Scientist: The target is a tail fibers protein: MYKYSETTDYIYLSELNYQNLPSDLVNITKEEVDIYLGNNIPSGKRRVKNSYPFVLEDIPQPSVEEIILAKSKEEHAWVTSELNNIQVELMYHWTDDQRATSTLDAWKLYARQLRDYTTADENGVPSICGESRPVRP

The starting binder is an antibody Fv, numbered sequentially along each chain: VH: EVQLVQSGAEVKKPGESLKISCKGSGYTFTPFIMGWVRQMPGKGLEWMGIIFAQLGVTRYSPSFQGQVTISADKSITTAYLQWSSLKASDTAMYYCARFVFVEENIYWGQGTLVTVSS VL: DIVMTQTPLSSPVTLGQPASISCRSSQSLDGSSFILGLSWLQQRPGQPPRLLIYDASNRASGVPDRFSGSGAGTDFTLKISRVEAEDVGVYYCMQTRKGHVTFGGGTKVEIK

Predicted starting complex, target first:
Amino acid sequence: MYKYSETTDYIYLSELNYQNLPSDLVNITKEEVDIYLGNNIPSGKRRVKNSYPFVLEDIPQPSVEEIILAKSKEEHAWVTSELNNIQVELMYHWTDDQRATSTLDAWKLYARQLRDYTTADENGVPSICGESRPVRP
Amino acid sequence: EVQLVQSGAEVKKPGESLKISCKGSGYTFTPFIMGWVRQMPGKGLEWMGIIFAQLGVTRYSPSFQGQVTISADKSITTAYLQWSSLKASDTAMYYCARFVFVEENIYWGQGTLVTVSS
Amino acid sequence: DIVMTQTPLSSPVTLGQPASISCRSSQSLDGSSFILGLSWLQQRPGQPPRLLIYDASNRASGVPDRFSGSGAGTDFTLKISRVEAEDVGVYYCMQTRKGHVTFGGGTKVEIK
């Protein structure tokens, strides 16, 4: 026989001895255990914890707007990281360092492509303006 | 916004040492390229030299080679200009200039006035 | 060293009229090693310099379209199509060949 405590959010078995039982135990059925406390919870749902009778709630899904913003933040961060790397390449070209790769003009073009790929508004909110990431020369 | 803040005005006597600073803030670019420019009273701009902090490389104008030391502390995004022994002819305004090639721009400090009176 | 020679030394101009500033280098500035290329700086009275033009003809961010640059090789020009009161100051050409920077002597633009 199964018992449940809302306070502890635990199942207790009648056959077992526990040192400290909560004072709010209620009897629950094996069907309730199988549905709400087992692996049979439907996809996209979760049990409301510390609550009896048992109910399921939807797992919150991000809105389309939230998904777009998260992608925009990711792409803008990538652009910023790439622009830092380009600064080093441009220093190599300016000093005729043998570590320089490609051409000065190719790196200058790539930097402009990156600045065109994402933007941030006056509040720092990023947007994607291009269809795909620019490619290193 | 990118800002360069230079240390305050200095009044010195000939023979004294001096180290002035230029600290960058306002954006996250880690590689920095910092130049120093002198402007004597009523005169034009003179290039002194540049430090490429990520390369650990400093290049001086021939007129300033051996006359000053340019250095940087990458951890605080700060460049320095230093004299071991000032001359009255070192009286000038000194500007730092940060080159940000990926933005195709140069950012300038507010200037540090150095007065060396004999 | 590359020597940069500016003319005129002073350019008094009537408000709303054009100004033209010339810069000549002692060596050709054509080549692949130039970051920012031939540049023009503006220094307003009591202010640090600011970049106006890079790579001979490209306006820096926030620079009004009344400023234009041209030239190649050894001869370069900065033009202000209609001088405004805020354009008073000293203008410098700057070359950036191979990590060596040199300035022109400057041209003072003033309202007459």
């Amino acid at each position: 026989m199964y018992k449940y405590s809302e306070t502890t959010d635990y199942i207790y078995l009648s056959e077992l001895n526990y040192q400290n039982l909560p004072s709010d135990l209620v009897n629950i059925t094996k069907e309730e255990v199988d549905i709400y406390l087992g692996n049979n919870i439907p996809s996209g749902k979760r049990r409301v914890k510390n609550s009896y009778p048992f109910v399921l709630e939807d797992i919150p899904q991000p809105s389309v707007e939230e998904i777009i913003l998260a992608k925009s933040k990711e792409e803008h961060a990538w652009v910023t990281s790439e622009l830092n790397n380009i600064q080093v390449e441009l220093m190599y070209h300016w000093t005729d360092d043998q570590r320089a790769t490609s051409t000065l003009d190719a790196w200058k073009l790539y930097a402009r492509q990156l600045r065109d790929y994402t933007t941030a508004d006056e509040n720092g909110v990023p947007s994607i303006c291009g269809e795909s990431r620019p490619v290193r020369p | 916004e990118v800002q360069l803040v230079q240390s305050g005005a200095e009044v010195k006597k000939p023979g004294e040492s001096l180290k002035i600073s230029c600290k960058g803030s306002g954006y996250t670019f880690t590689p920095f390229i910092m130049g120093w420019v002198r402007q004597m009273p009523g005169k034009g701009l003179e290039w002194m030299g540049i430090i490429f902090a990520q390369l650990g490389v400093t290049r001086y104008s021939p007129s300033f080679q051996g006359q000053v030391t340019i250095s940087a502390d990458k951890s605080i995004t700060t460049a320095y200009l230093q004299w071991s022994s000032l001359k009255a002819s070192d009286t000038a305004m000194y500007y730092c200039a940060r080159f940000v090639f990926v933005e195709e721009n140069i950012y300038w400090g507010q200037g540090t006035l150095v007065t060396v009176s004999s | 060293d590359i020597v940069m020679t500016q003319t005129p030394l002073s350019s008094p101009v009537t408000l709303g009229q054009p100004a033209s500033i010339s810069c000549r280098s002692s060596q050709s500035l054509d080549g692949s090693s130039f970051i920012l290329g031939l540049s023009w700086l503006q220094q307003r009275p009591g202010q640090p310099p600011r970049l106006l033009i890079y790579d001979a003809s490209n306006r820096a961010s926030g620079v009004p379209d009344r400023f234009s640059g041209s030239g190649a090789g050894t001869d370069f020009t900065l033009k202000i199509s209609r001088v405004e009161a805020e354009d008073v100051g000293v203008y410098y050409c700057m070359q950036t060949r191979k990590g060596h920077v040199t300035f022109g002597g400057g041209t003072k633009v003033e309202i007459k």

Where do they meet?

Colleague: On a mostly helical patch, where target L90, M91 and W94 offer hydrophobic surface, Q87 offers hydrogen bonds, and K108, R112 and R115 carry positive charge. Nothing here is measured; structures and outcomes alike are computed predictions.

Scientist: Does heavy-chain V100->I/F101->L help or hurt?

Colleague: It is predicted to help, and becomes the running best. Heavy-chain L101 keeps phenylalanine's backbone hydrogen bond to target Q87 and contacts with L90 and W94, while adding packing against Q87 and M91. Leucine may fit better than a rigid ring, though position 100, which only grazes Q87, could contribute. Light-chain D55 also gains a salt bridge to target R112.

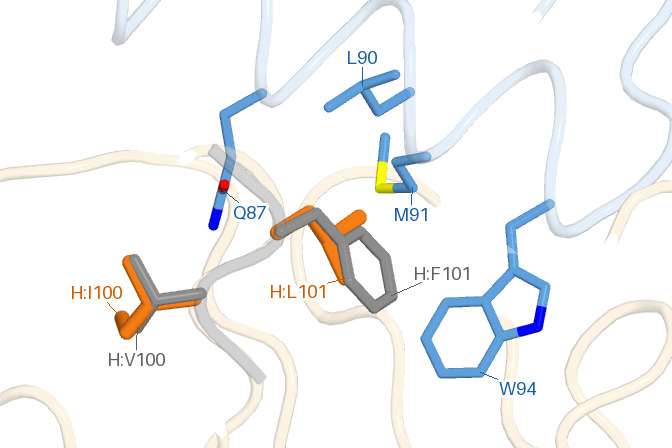
Heavy-chain V100->I/F101->L beside target Q87, L90, M91 and W94, with old side chains gray, new ones orange and target residues blue. Here and below, any dashes link polar atoms that lie close in one sampled model; the text follows the consensus of the predictions, so the two can differ.

Scientist: Is heavy-chain F52->L/light-chain K98->R a downgrade from the running best?

Colleague: Yes, a predicted downgrade, so it is dropped. Heavy-chain L52 still meets target M91 and T95 but loses W94, while light-chain R98 preserves the salt bridge to target D96. The missing aromatic contact is a plausible cause, although light-chain bonds to target K108 and R112 also disappear.

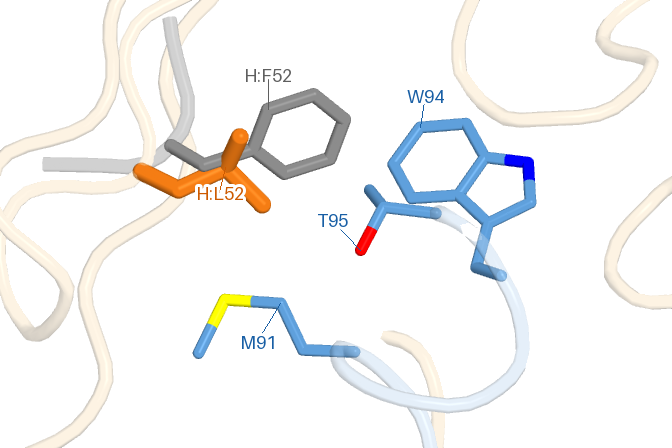
Heavy-chain F52->L beside target M91, W94 and T95.

Scientist: Does heavy-chain F29->V/P31->G/light-chain R97->L damage the interface?

Colleague: No, it is expected to benefit binding, and is carried forward. Heavy-chain position 29 moves from target L83 and N84 to Q87. Heavy-chain G31 sheds proline's packing but keeps its backbone bond to Q87, and neighbouring T30 picks up target V88. Light-chain position 97 stays marginal. Smaller residues may let the loop settle, but the contacts don't clearly explain the gain.

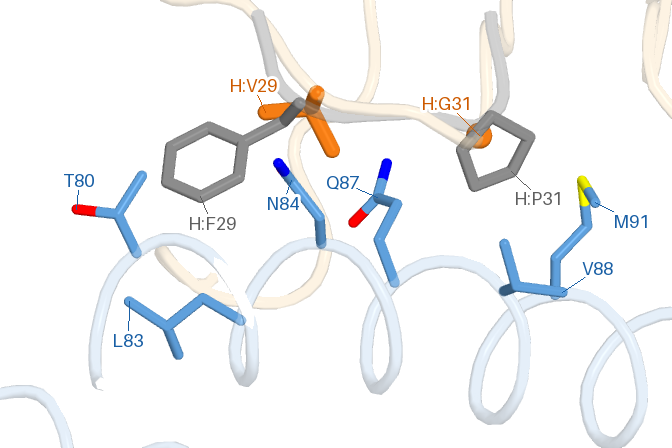
Heavy-chain F29->V/P31->G beside target L83, N84, Q87, V88 and M91.

Scientist: Does heavy-chain T30->Y/light-chain I35->Y bring stronger binding?

Colleague: No, modelled binding weakens, and neither change stays. Heavy-chain Y30 loses threonine's contact with target V88. Light-chain Y35 still covers target L90 and W94 and now leans on K108, but both it and neighbouring F34 lose their backbone bonds to that lysine. The larger ring may displace the loop.

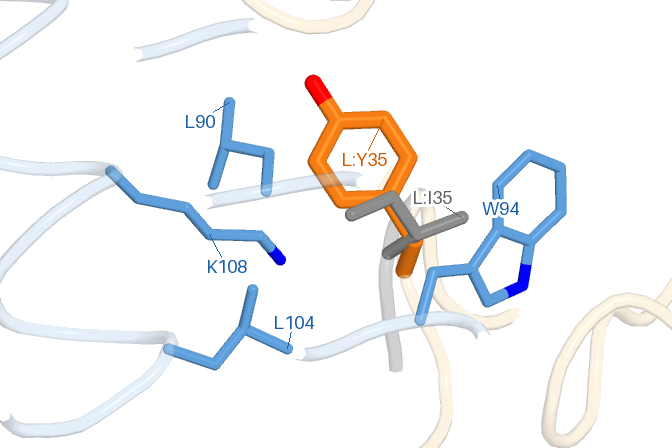
Light-chain I35->Y beside target L90, W94, L104 and K108.

Scientist: Explain what heavy-chain T30->H/E104->Q does to binding.

Colleague: It impairs predicted binding, so the running best stands. Heavy-chain position 30 trades target V88 for N84. Heavy-chain Q104 has glutamate's length without its charge, and the salt bridges to target R112 and R115 vanish, which probably matters more.

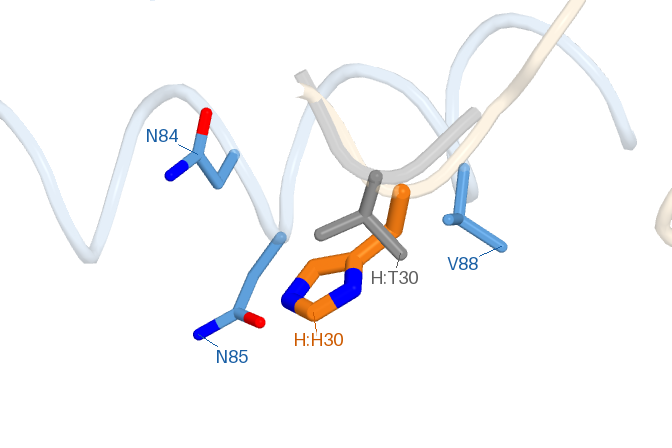
Heavy-chain T30->H beside target N84, N85 and V88.

Scientist: Predict how heavy-chain F99->L/E104->D affects complex formation.

Colleague: It is predicted to be strongly disfavoured, and the pair is discarded. Heavy-chain L99 retains its contacts with target Q87 and W94. Heavy-chain D104 keeps the charge yet loses the arginine salt bridges, suggesting that reach matters too. Removing the ring at 99 may add to the cost.

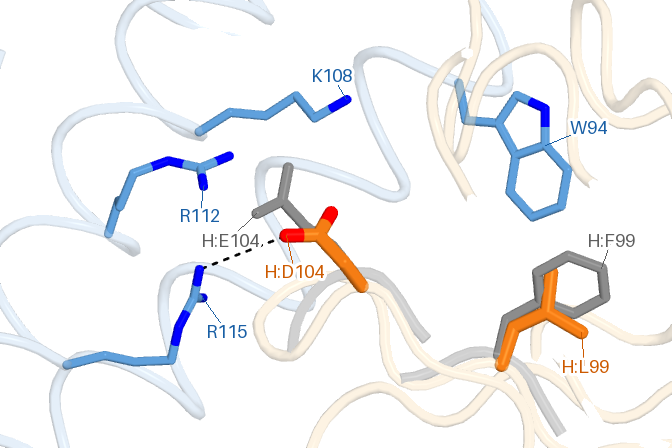
Heavy-chain F99->L/E104->D beside target W94, K108, R112 and R115.

Scientist: Does light-chain F34->H/I35->L/L97->F help or hurt?

Colleague: It hurts badly in the prediction and is not kept. Light-chain H34 meets target L104 and hydrogen-bonds to K108, while position 97 remains peripheral. Light-chain L35 keeps target W94 but loses L90 and the backbone bond to K108. Isoleucine's branching may suit that spot, though this step doesn't isolate it.

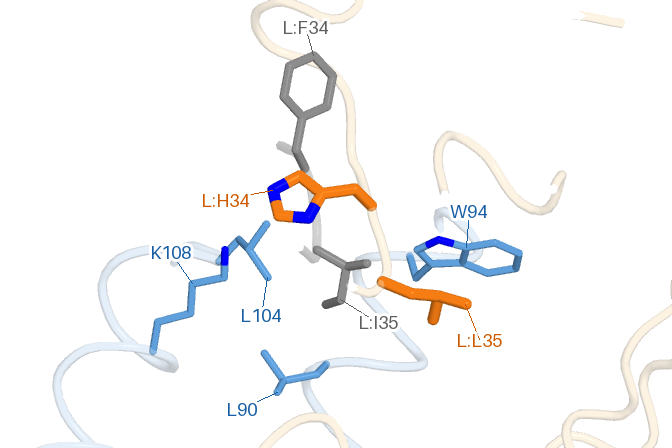
Light-chain F34->H/I35->L beside target L90, W94, L104 and K108.

Scientist: Should heavy-chain Q54->V/V102->F/E104->Y count as a downgrade?

Colleague: Yes, a large computed downgrade, so nothing carries over. Heavy-chain V54 gains target N84 and Q87, but heavy-chain F102 leaves valine's place against target L83, I86 and Q87 for L90, K108, A111 and R115. Heavy-chain Y104 gives up the salt bridges and finds no stable partner. Both the bulk and the lost charge may disturb this loop.

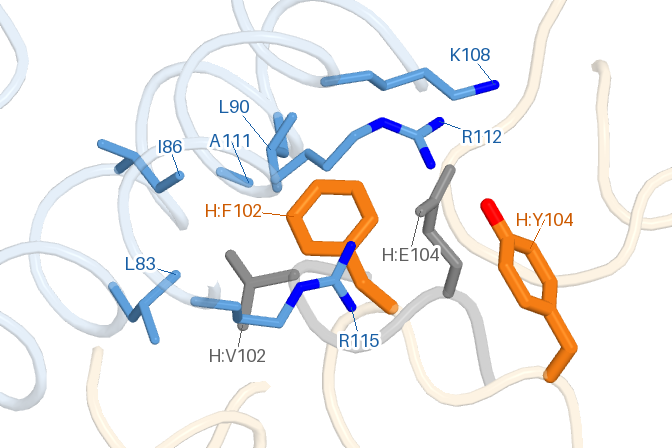
Heavy-chain V102->F/E104->Y beside target L83, I86, L90, K108, R112 and R115.

Scientist: Would heavy-chain I33->V/light-chain K98->T damage the interface?

Colleague: No, binding is expected to benefit, and this becomes the running best. Heavy-chain V33 still rests on target M91, which heavy-chain L101 now also reaches, perhaps because valine leaves room. Light-chain T98 loses the salt bridge to target D96 but lies against T95 and D96, so that bridge appears dispensable.

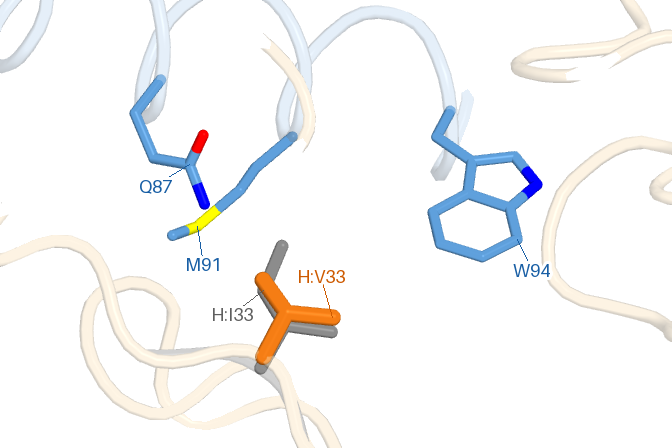
Heavy-chain I33->V beside target Q87, M91 and W94.

Scientist: Does heavy-chain F52->Q/light-chain T96->F strengthen binding?

Colleague: No, predicted binding weakens sharply, and both changes are dropped. Beforehand, heavy-chain F52 covers target M91, W94 and T95, and light-chain T96 makes a backbone bond to W94. The variant cannot be placed reliably, so its contacts are unknown. Lost hydrophobic cover or crowding near W94 could be responsible.

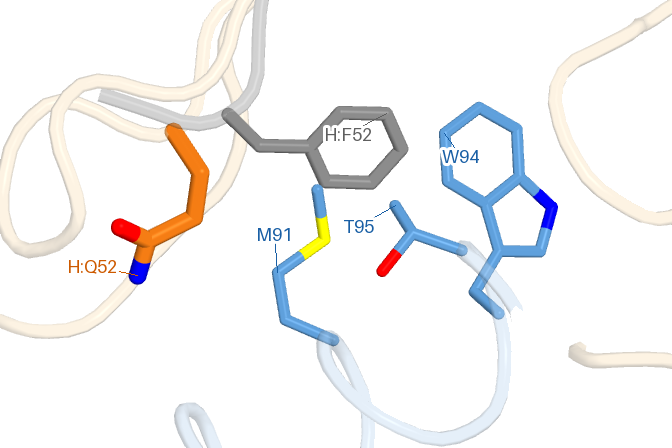
Heavy-chain F52->Q beside target M91, W94 and T95.

Scientist: What does heavy-chain F32->L/I100->V/light-chain F34->V do to binding?

Colleague: It enhances modelled binding and is kept, restoring the original heavy-chain V100. Both heavy-chain positions only brush the target, before and after. Light-chain V34 makes a backbone bond to target K108, where phenylalanine now has only faint contact, and light-chain T96 settles against target W94. These gains may outweigh heavy-chain E104 losing its bridge to target R115.

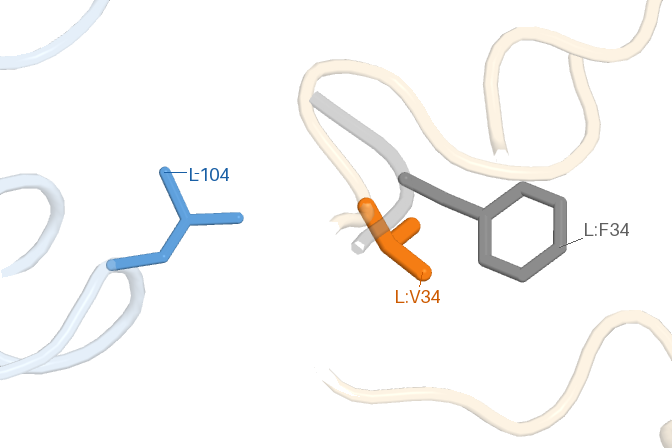
Light-chain F34->V beside target L104.

Scientist: What is the outlook for complex formation with heavy-chain E104->Y/light-chain S33->Y?

Colleague: It is predicted to be heavily disfavoured, leaving the running best in place. Heavy-chain Y104 exchanges the salt bridge to target R112 for packing against K108. Light-chain Y33 skims more surface than serine, including target H93 and W94, without settling. Lost charge pairing again seems the likeliest cause.

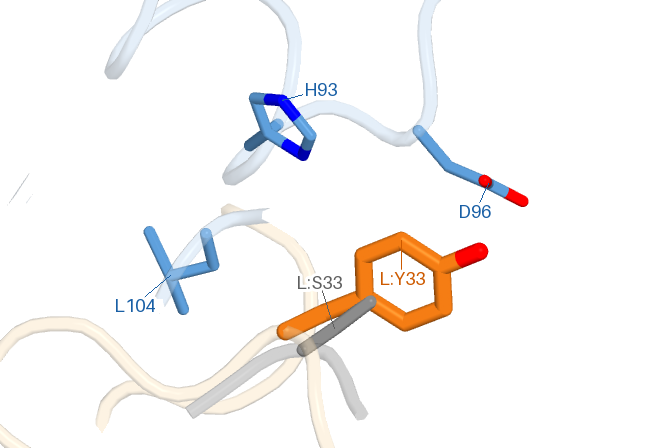
Light-chain S33->Y beside target H93, D96 and L104.

Scientist: Does heavy-chain T30->Y/Q54->I help or hurt?

Colleague: Neither, by prediction, so it isn't adopted. Heavy-chain Y30 replaces hydrogen bonds to target N84 with packing on L83, N84 and Q87, the very contacts heavy-chain V29 loses. Heavy-chain I54 sits more loosely on target M91, while salt bridges to target R112 and R115 return elsewhere. Gains and losses seem to cancel.

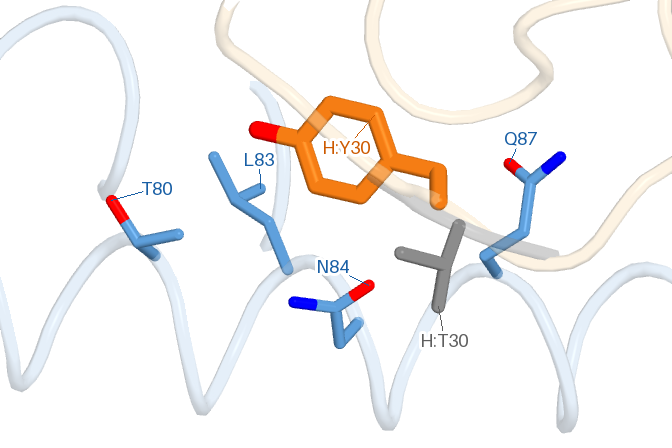
Heavy-chain T30->Y beside target T80, L83, N84 and Q87.

Scientist: Is heavy-chain Q54->D/light-chain S33->I/G99->T a downgrade?

Colleague: No, essentially a lateral move in the model, and the running best stays. Heavy-chain D54 adds target V88 to M91. Light-chain I33 and T99 turn glancing contacts into packing, the former on target L104, the latter on W94 and T95. However, light-chain I35 loses its bond to target K108, and light-chain T96 its packing on W94, possibly offsetting those gains.

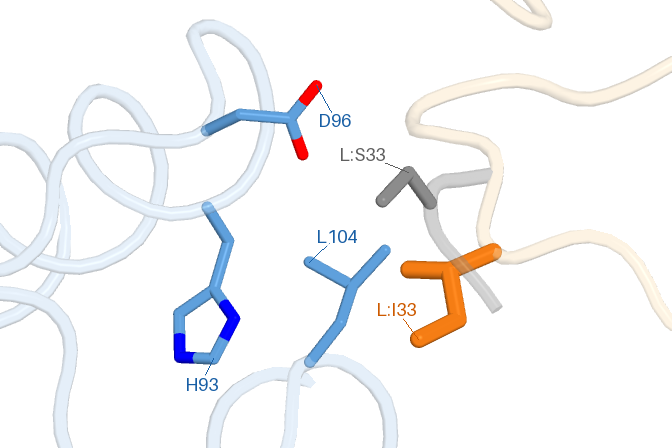
Light-chain S33->I beside target H93, D96 and L104.

Scientist: Which design comes out best overall?

Colleague: The one carrying heavy-chain F29->V/P31->G/F32->L/I33->V/F101->L and light-chain F34->V/R97->L/K98->T. It is predicted to be far better than the start, with a confidently modelled interface: VH: EVQLVQSGAEVKKPGESLKISCKGSGYTVTGLVMGWVRQMPGKGLEWMGIIFAQLGVTRYSPSFQGQVTISADKSITTAYLQWSSLKASDTAMYYCARFVLVEENIYWGQGTLVTVSS VL: DIVMTQTPLSSPVTLGQPASISCRSSQSLDGSSVILGLSWLQQRPGQPPRLLIYDASNRASGVPDRFSGSGAGTDFTLKISRVEAEDVGVYYCMQTLTGHVTFGGGTKVEIK

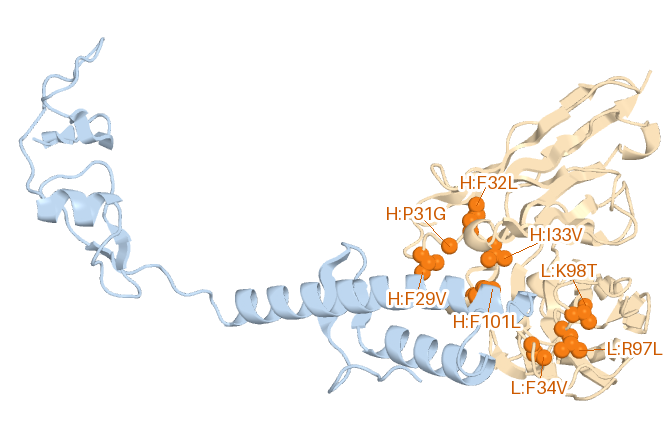
The whole final complex, with the target pale blue, the binder pale orange and side chains that differ from the start as orange spheres.

Scientist: So what does this target want from a binder?

Colleague: The predictions favour close hydrophobic cover of target L90, M91 and W94: an aromatic ring at heavy-chain 52 and perhaps 99, leucine at heavy-chain 101, and isoleucine at light-chain 35. They also favour a compact valine at heavy-chain 102, loops whose backbones bond to target Q87 and K108, and glutamate at heavy-chain 104, with the charge and length to reach target R112.

Smaller side chains at heavy-chain 29 and 31 to 33 and light-chain 34 accompany gains, though the changes come in groups, so individual credit is an inference. The predictions argue against replacing heavy-chain E104 or F52, and against putting large rings at heavy-chain 102 or light-chain 35 and 96. Extra packing at the edges brings no predicted benefit when neighbouring contacts are lost in exchange.